Interviewer: The target is a DUF3253 domain-containing protein from Ruficoccus.

Target sequence: MDEAKMRRVIFGVTRERGESGTACPSDAARKISPYKWRALMPQIIGAARRMAADGEIVMVQNGQPVDPATAKGAFRLRLPPGKF

Starting binder: NVISEEDLSDEELEQIDQDIMERQGMSQEEYDEAFQAVLIDKTKSLVGEYNGEEYVYVNDGGNPWLKLLKQ

Modelled complex:
């Protein structure tokens, strides 16, 4: 799947949650494929980690920003400060 | 006795999701986080039900990389 499309959808669902909200990577997967979203999850999670590494989005766990290079386990996404 | 997600219909996949959420008492958000955790960590599993039998939803590294396994 096209990396640019994945990034646009990921950012879009995250932005829909507002400056103080978070989104799950599954929100983006469902937007792309409502019924087969599970199969997209590895690609979507990968794209989200790359976006976080580039500073385009923030990975969070338990409400706290985490380092995309070292974080383990499930994560959510929020907008970077000042980009909204 | 392995059931691959690719062999299931859209409706069967939705039913499995709903069965897991009911069994575990999860909201949709809680289920999504649990599913993400299973994708990321091979030591985790998610117990579900399919056709009246209990199955374990695991990441075994295959393709597709999530499978329902009969216990």
């Amino acid at each position: 799947m096209d990396e640019a499309k994945m990034r646009r959808v990921i950012f879009g669902v995250t932005r829909e949650r507002g400056e103080s909200g978070t989104a799950c990577p599954s929100d983006a997967a469902r937007k792309i494929s409502p019924y087969k979203w599970r199969a997209l999850m590895p690609q979507i999670i990968g794209a989200a980690r790359r976006m976080a590494a580039d500073g385009e989005i923030v990975m969070v766990q338990n409400g706290q920003p985490v380092d995309p290079a070292t974080a383990k386990g499930a994560f959510r996404l929020r907008l970077p400060p000042g980009k909204f | 006795n392995v059931i691959s997600e690719e062999d299931l219909s859209d409706e069967e996949l939705e039913q499995i999701d709903q069965d897991i959420m009911e069994r575990q008492g999860m909201s949709q958000e809680e289920y999504d986080e649990a599913f993400q955790a299973v994708l990321i960590d091979k030591t985790k599993s998610l117990v579900g039900e399919y056709n009246g039998e209990e199955y374990v939803y695991v990441n075994d590294g295959g393709n597709p990389w999530l499978k329902l396994l009969k216990q």

Designer: All structures and outcomes here are computed, and none is confirmed by experiment.

Interviewer: Does E5N/F35D/L39I/I40T make the starting design a weaker binder?

Designer: Yes, it is predicted to be weaker, and has no reliable pose. Originally, binder E5 rests against target R38, while the other three positions cover target W37, R38, M41, I45 and G73. Putting a charge in place of an aromatic ring may be costly, but the four effects cannot be separated. The start remains the reference.

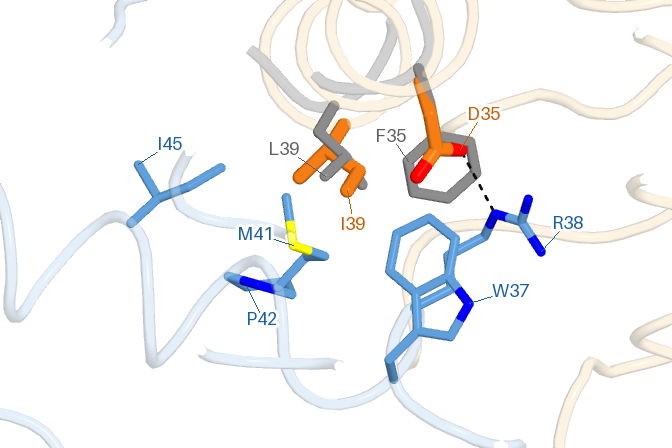
F35D and L39I are shown near target W37, R38, M41, P42 and I45, with old side chains gray, new ones orange and target residues blue. The close-ups each come from a single predicted structure, whose polar contacts are dashed; a bond that most other predictions lack is treated as absent in the text.

Interviewer: How is binding affected by L39A alone?

Designer: Positively, the prediction says. In the binder's second helix, leucine lies against target M41 and I45, which alanine only grazes. Binder I40 meanwhile shifts from target G73 to I45, so the smaller residue may let the helix settle better. This becomes the reference.

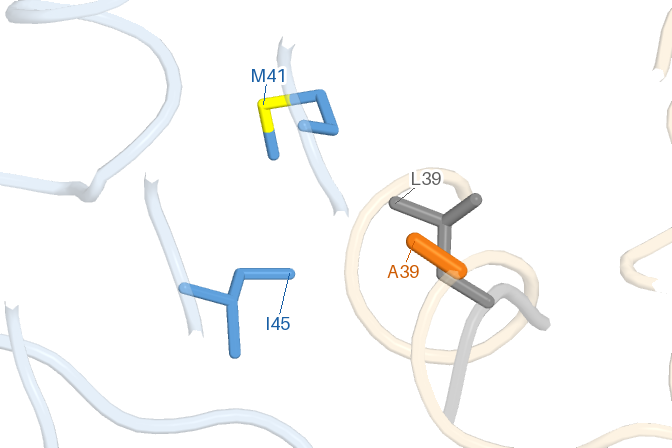
L39A is shown with target M41 and I45.

Interviewer: Does E5D represent an improvement?

Designer: No, a predicted regression, so it is dropped. This loop glutamate packs and forms a salt bridge with target R38, and hydrogen-bonds to the backbone of target A39. Aspartate keeps the charge but merely brushes target K36 and A39, probably because it is one carbon shorter.

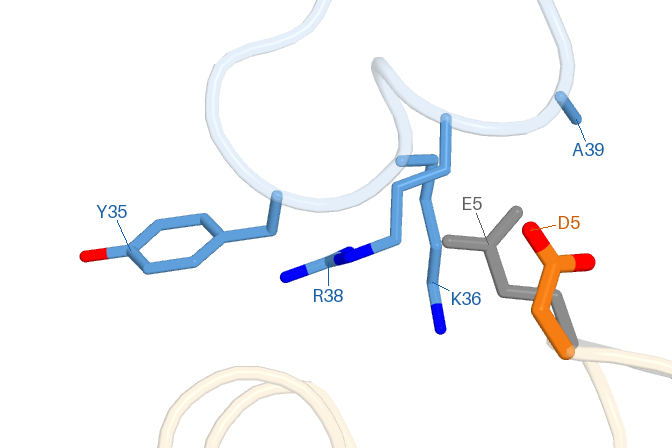
E5D is shown with target Y35, K36, R38 and A39.

Interviewer: True or false: W65Y costs the binder some binding.

Designer: False; predicted binding is retained. The loop tryptophan sits against target P42, while tyrosine only skims target A39 and P42. The larger ring seems dispensable, but with no gain the reference stands.

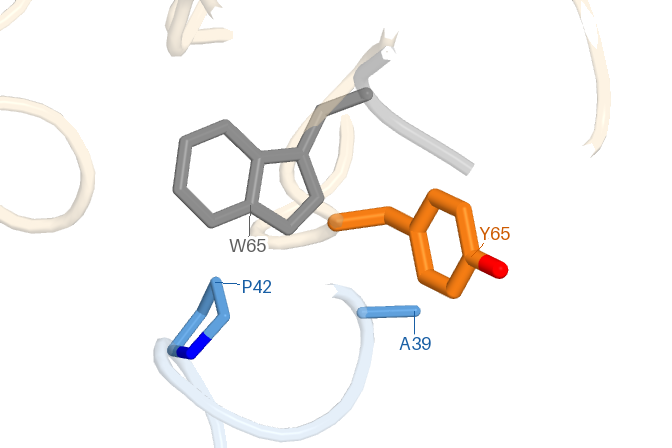
W65Y is shown with target A39 and P42, the old binder overlaid on the new pose.

Interviewer: What does F35L do to the strength of the complex?

Designer: Nothing notable in the prediction. From the second helix, phenylalanine contacts target W37, R38 and M41. Leucine keeps the first two, and binder E14 gains a salt bridge to target R38. A smaller hydrophobic group apparently suffices, though the reference keeps F35.

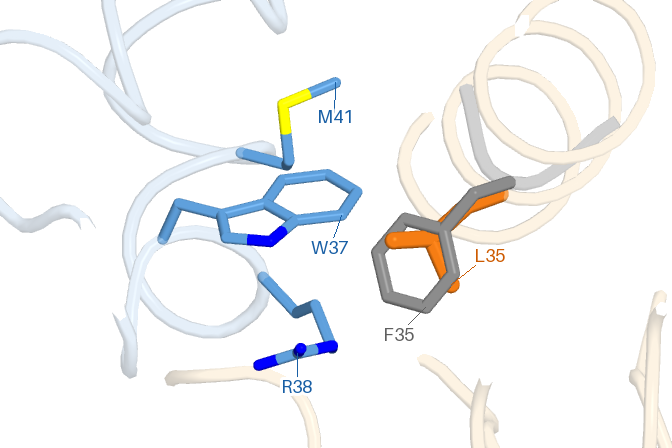
F35L is shown with target W37, R38 and M41.

Interviewer: Would E5I make it a weaker binder?

Designer: Not weaker, just equivalent as modelled, and it is not kept. Isoleucine gives up glutamate's salt bridge and hydrogen bond, making only glancing contact with target R38 and A39. Binder Y57 also loses its hold on target R38, but binder E14 pairs with that arginine, perhaps compensating.

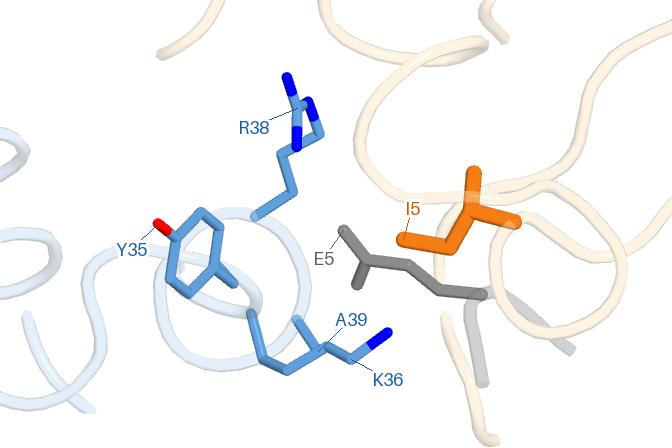
E5I is shown with target Y35, K36, R38 and A39.

Interviewer: How is binding affected by A37G?

Designer: Negatively, by prediction, so alanine stays. It just reaches target A74, whereas glycine has no lasting contact. Binder V38 picks up target G73, but binder Q36 loses target M41, binder I40 loses target I45, and binder E5 loses its hydrogen bond. Glycine's flexibility may unsettle the second helix.

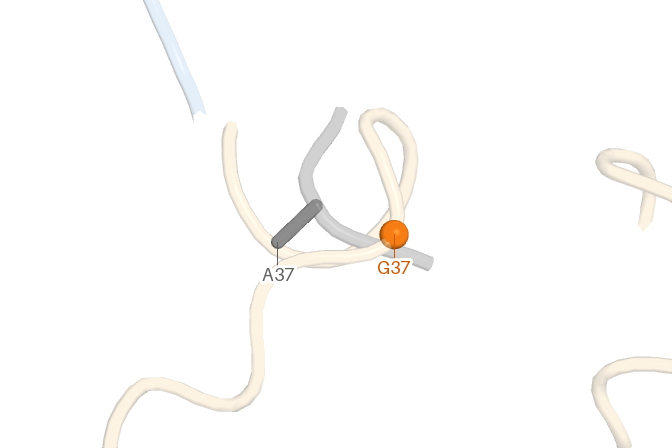
A37G is shown with no target residue close enough to draw.

Interviewer: Is the Y31F variant an improvement?

Designer: Yes, a predicted improvement, and the new reference. Tyrosine in the second helix has no stable target contact, while phenylalanine lightly touches target W37. The salt bridge from binder E14 to target R38 also appears. Removing the hydroxyl may suit the neighboring tryptophan, though so faint a contact is a thin explanation.

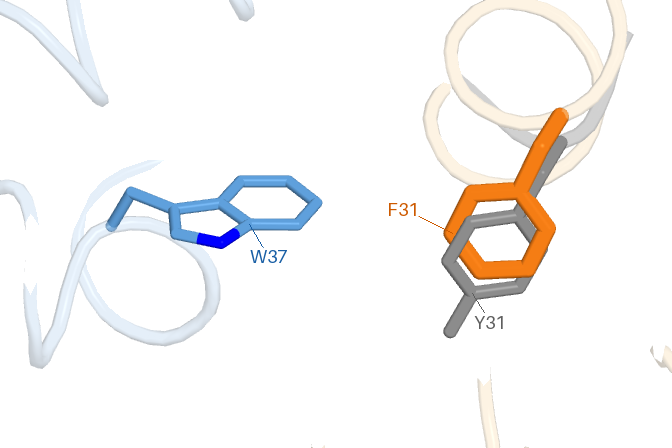
Y31F is shown with target W37.

Interviewer: True or false: E5F loses some binding.

Designer: False; binding is expected to stay about level. In this reference, glutamate simply packs against target R38. Phenylalanine does so too and adds target A39, without a clear benefit. The reference is unchanged.

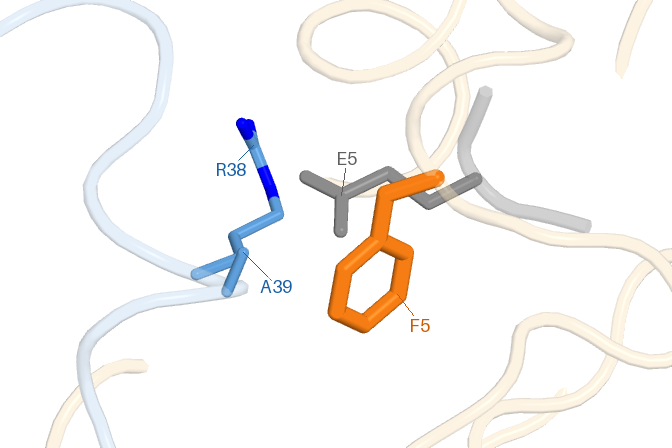
E5F is shown with target R38 and A39.

Interviewer: What does D10N/D19S/G25E/Y50V do to the complex?

Designer: It strengthens it in the prediction, and all four mutations carry forward. In the binder's first helix, N10 keeps aspartate's contact with target Y35 but loses the salt bridge to target K36. Binder positions 19, 25 and 50, in that helix, a loop and a strand respectively, have no steady target contact before or after. The contacts don't explain the gain, and no single mutation can take credit.

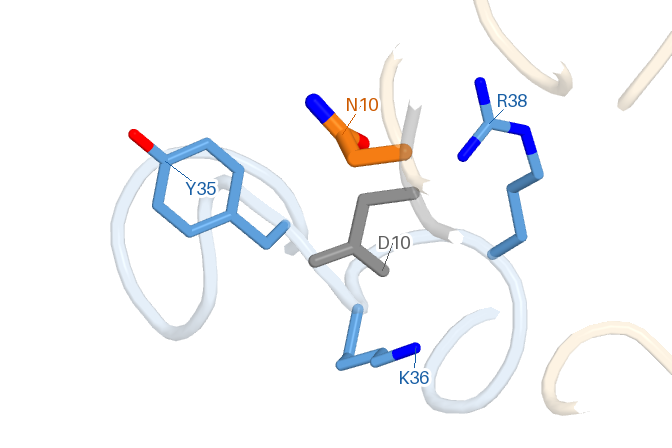
D10N is shown with target Y35, K36 and R38.

Interviewer: Does N10M then weaken the binder?

Designer: Yes, predicted binding falls, so N10 stays. Methionine extends the packing from target Y35 to P34, and binder L8 gains a backbone hydrogen bond to target Y35. Those additions don't account for a loss, though a small polar residue may suit this spot better.

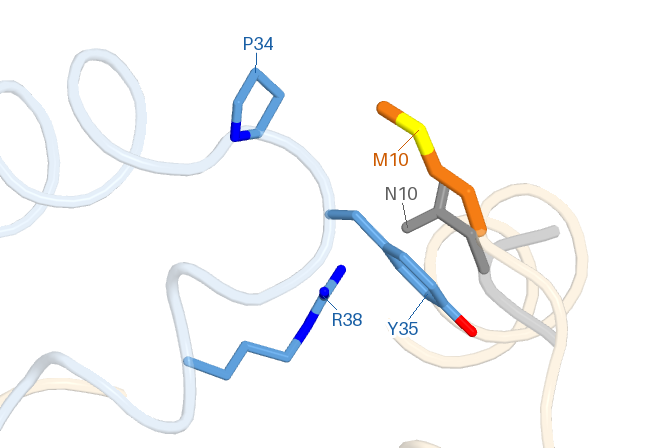
N10M is shown with target P34, Y35 and R38.

Interviewer: How does E5D affect binding in this reference?

Designer: Negatively again in the model, and it is discarded. Glutamate here has both packing and a salt bridge with target R38, while aspartate hardly reaches target R38 or A39. Binder W65 also loses a hydrogen bond to the backbone of target A39. Charge without reach seems insufficient.

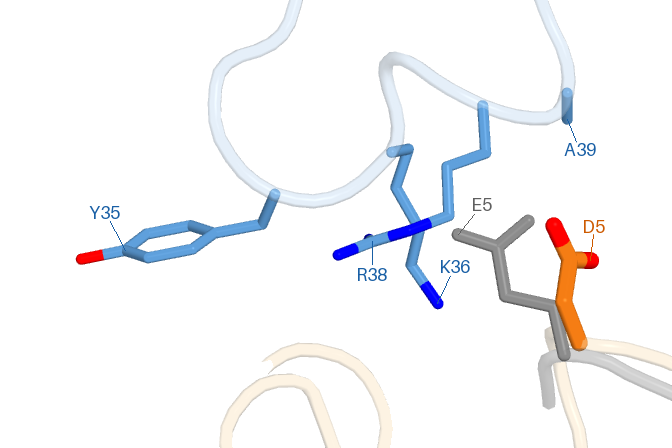
E5D is shown with target Y35, K36, R38 and A39.

Interviewer: Does D32E improve binding?

Designer: No, it is a large predicted regression, and D32 stays. From the second helix, both acids hydrogen-bond to target S26 and form a salt bridge with target R30, close to the like charge of target D27. Only the packing against S26 disappears. That hardly explains so large a drop, but the extra carbon may fit poorly in this polar cluster.

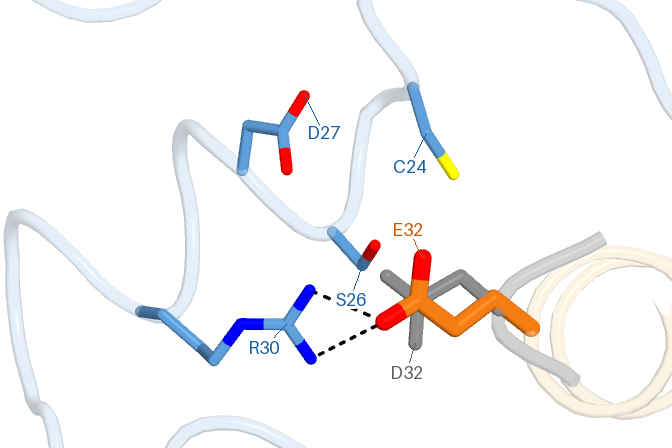
D32E is shown with target C24, S26, D27 and R30.

Interviewer: True or false: D17W costs binding.

Designer: True, much of the predicted binding is lost, and the pose becomes uncertain. Aspartate in the first helix forms a salt bridge with target R38. Tryptophan cannot supply that charge, and its bulk may also crowd the site. The reference keeps D17.

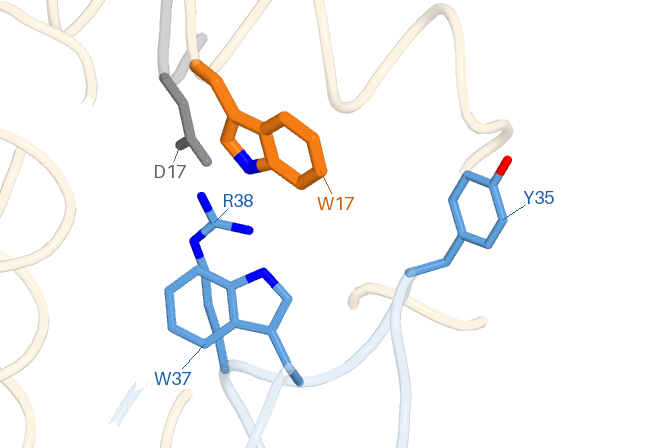
D17W is shown with target Y35, W37 and R38.

Interviewer: What does E5F do to the complex in the present reference?

Designer: It strengthens it, as computed, and is adopted. Phenylalanine trades the salt bridge to target R38 for packing across target R38 and A39, plausibly a good surface for a flat ring. Binder E29 loses packing with target R76, and binder W65 its hydrogen bond to target A39. The same mutation was neutral earlier, so its benefit may depend on the surrounding sequence; the contacts don't show why.

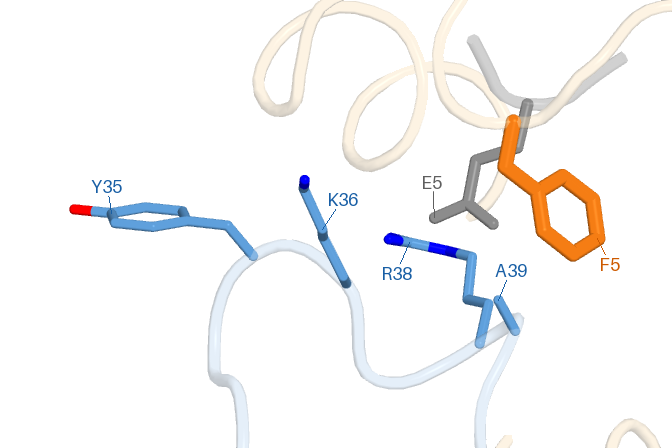
E5F is shown with target Y35, K36, R38 and A39.

Interviewer: Does D17H/D32A/A37S/Y57V make a weaker binder?

Designer: Yes, far weaker by prediction, with no dependable pose, so it is rejected. In the reference, binder D17 and strand residue Y57 hold target R38, binder D32 engages target S26 and R30, and binder A37 grazes target A74. Removing both salt bridges and the tyrosine's hydrogen bond plausibly hurts, although this trial isolates none of them.

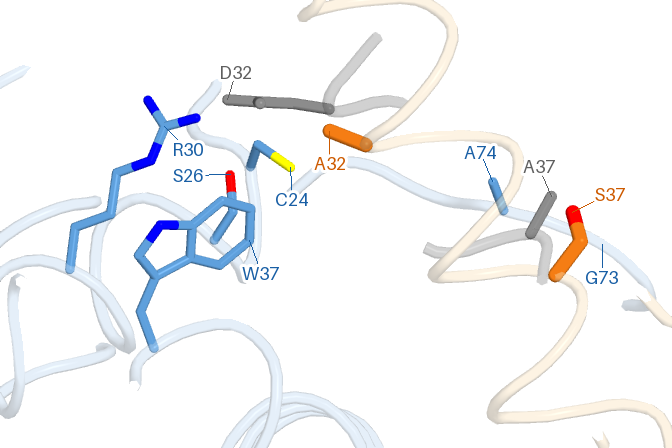
D32A and A37S are shown with target C24, S26, R30, W37, G73 and A74.

Interviewer: Which design comes out best overall?

Designer: The one carrying E5F/D10N/D19S/G25E/Y31F/L39A/Y50V. It is predicted to bind far better than the start, with a confidently modelled interface.

Final binder: NVISFEDLSNEELEQIDQSIMERQEMSQEEFDEAFQAVAIDKTKSLVGEVNGEEYVYVNDGGNPWLKLLKQ

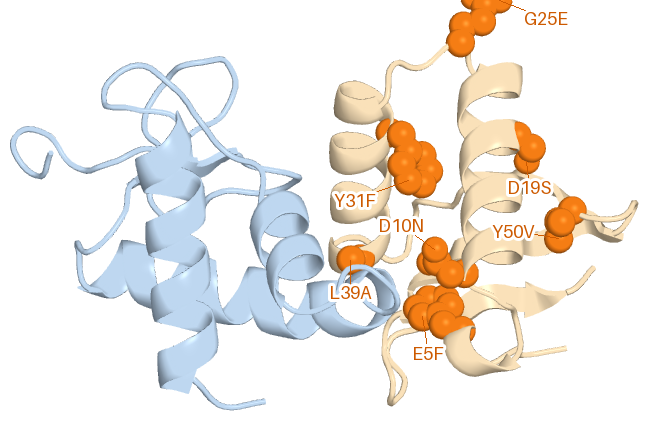
The final complex is shown with the target pale blue, the binder pale orange and side chains that differ from the start as orange spheres.

Interviewer: What does this target want from a binder?

Designer: The predictions favor surrounding target R38 with acids at binder positions 14 and 17, a hydrogen-bonding tyrosine at 57, and packing from binder F5, L13 and F35, where leucine also served at 35. They favor aspartate specifically at binder position 32, facing target S26 and R30. Binder E6 and E29 add salt bridges to target K36 and R76, though neither was varied.

Along the second helix, binder Q36 and I40 cover the patch around target I45 and F75, with glutamine hydrogen-bonding to the backbone of F75. The predictions prefer a small alanine at binder position 39 and phenylalanine over tyrosine at 31. They disfavor aspartate at binder position 5, methionine at 10, tryptophan at 17, glutamate at 32 and glycine at 37.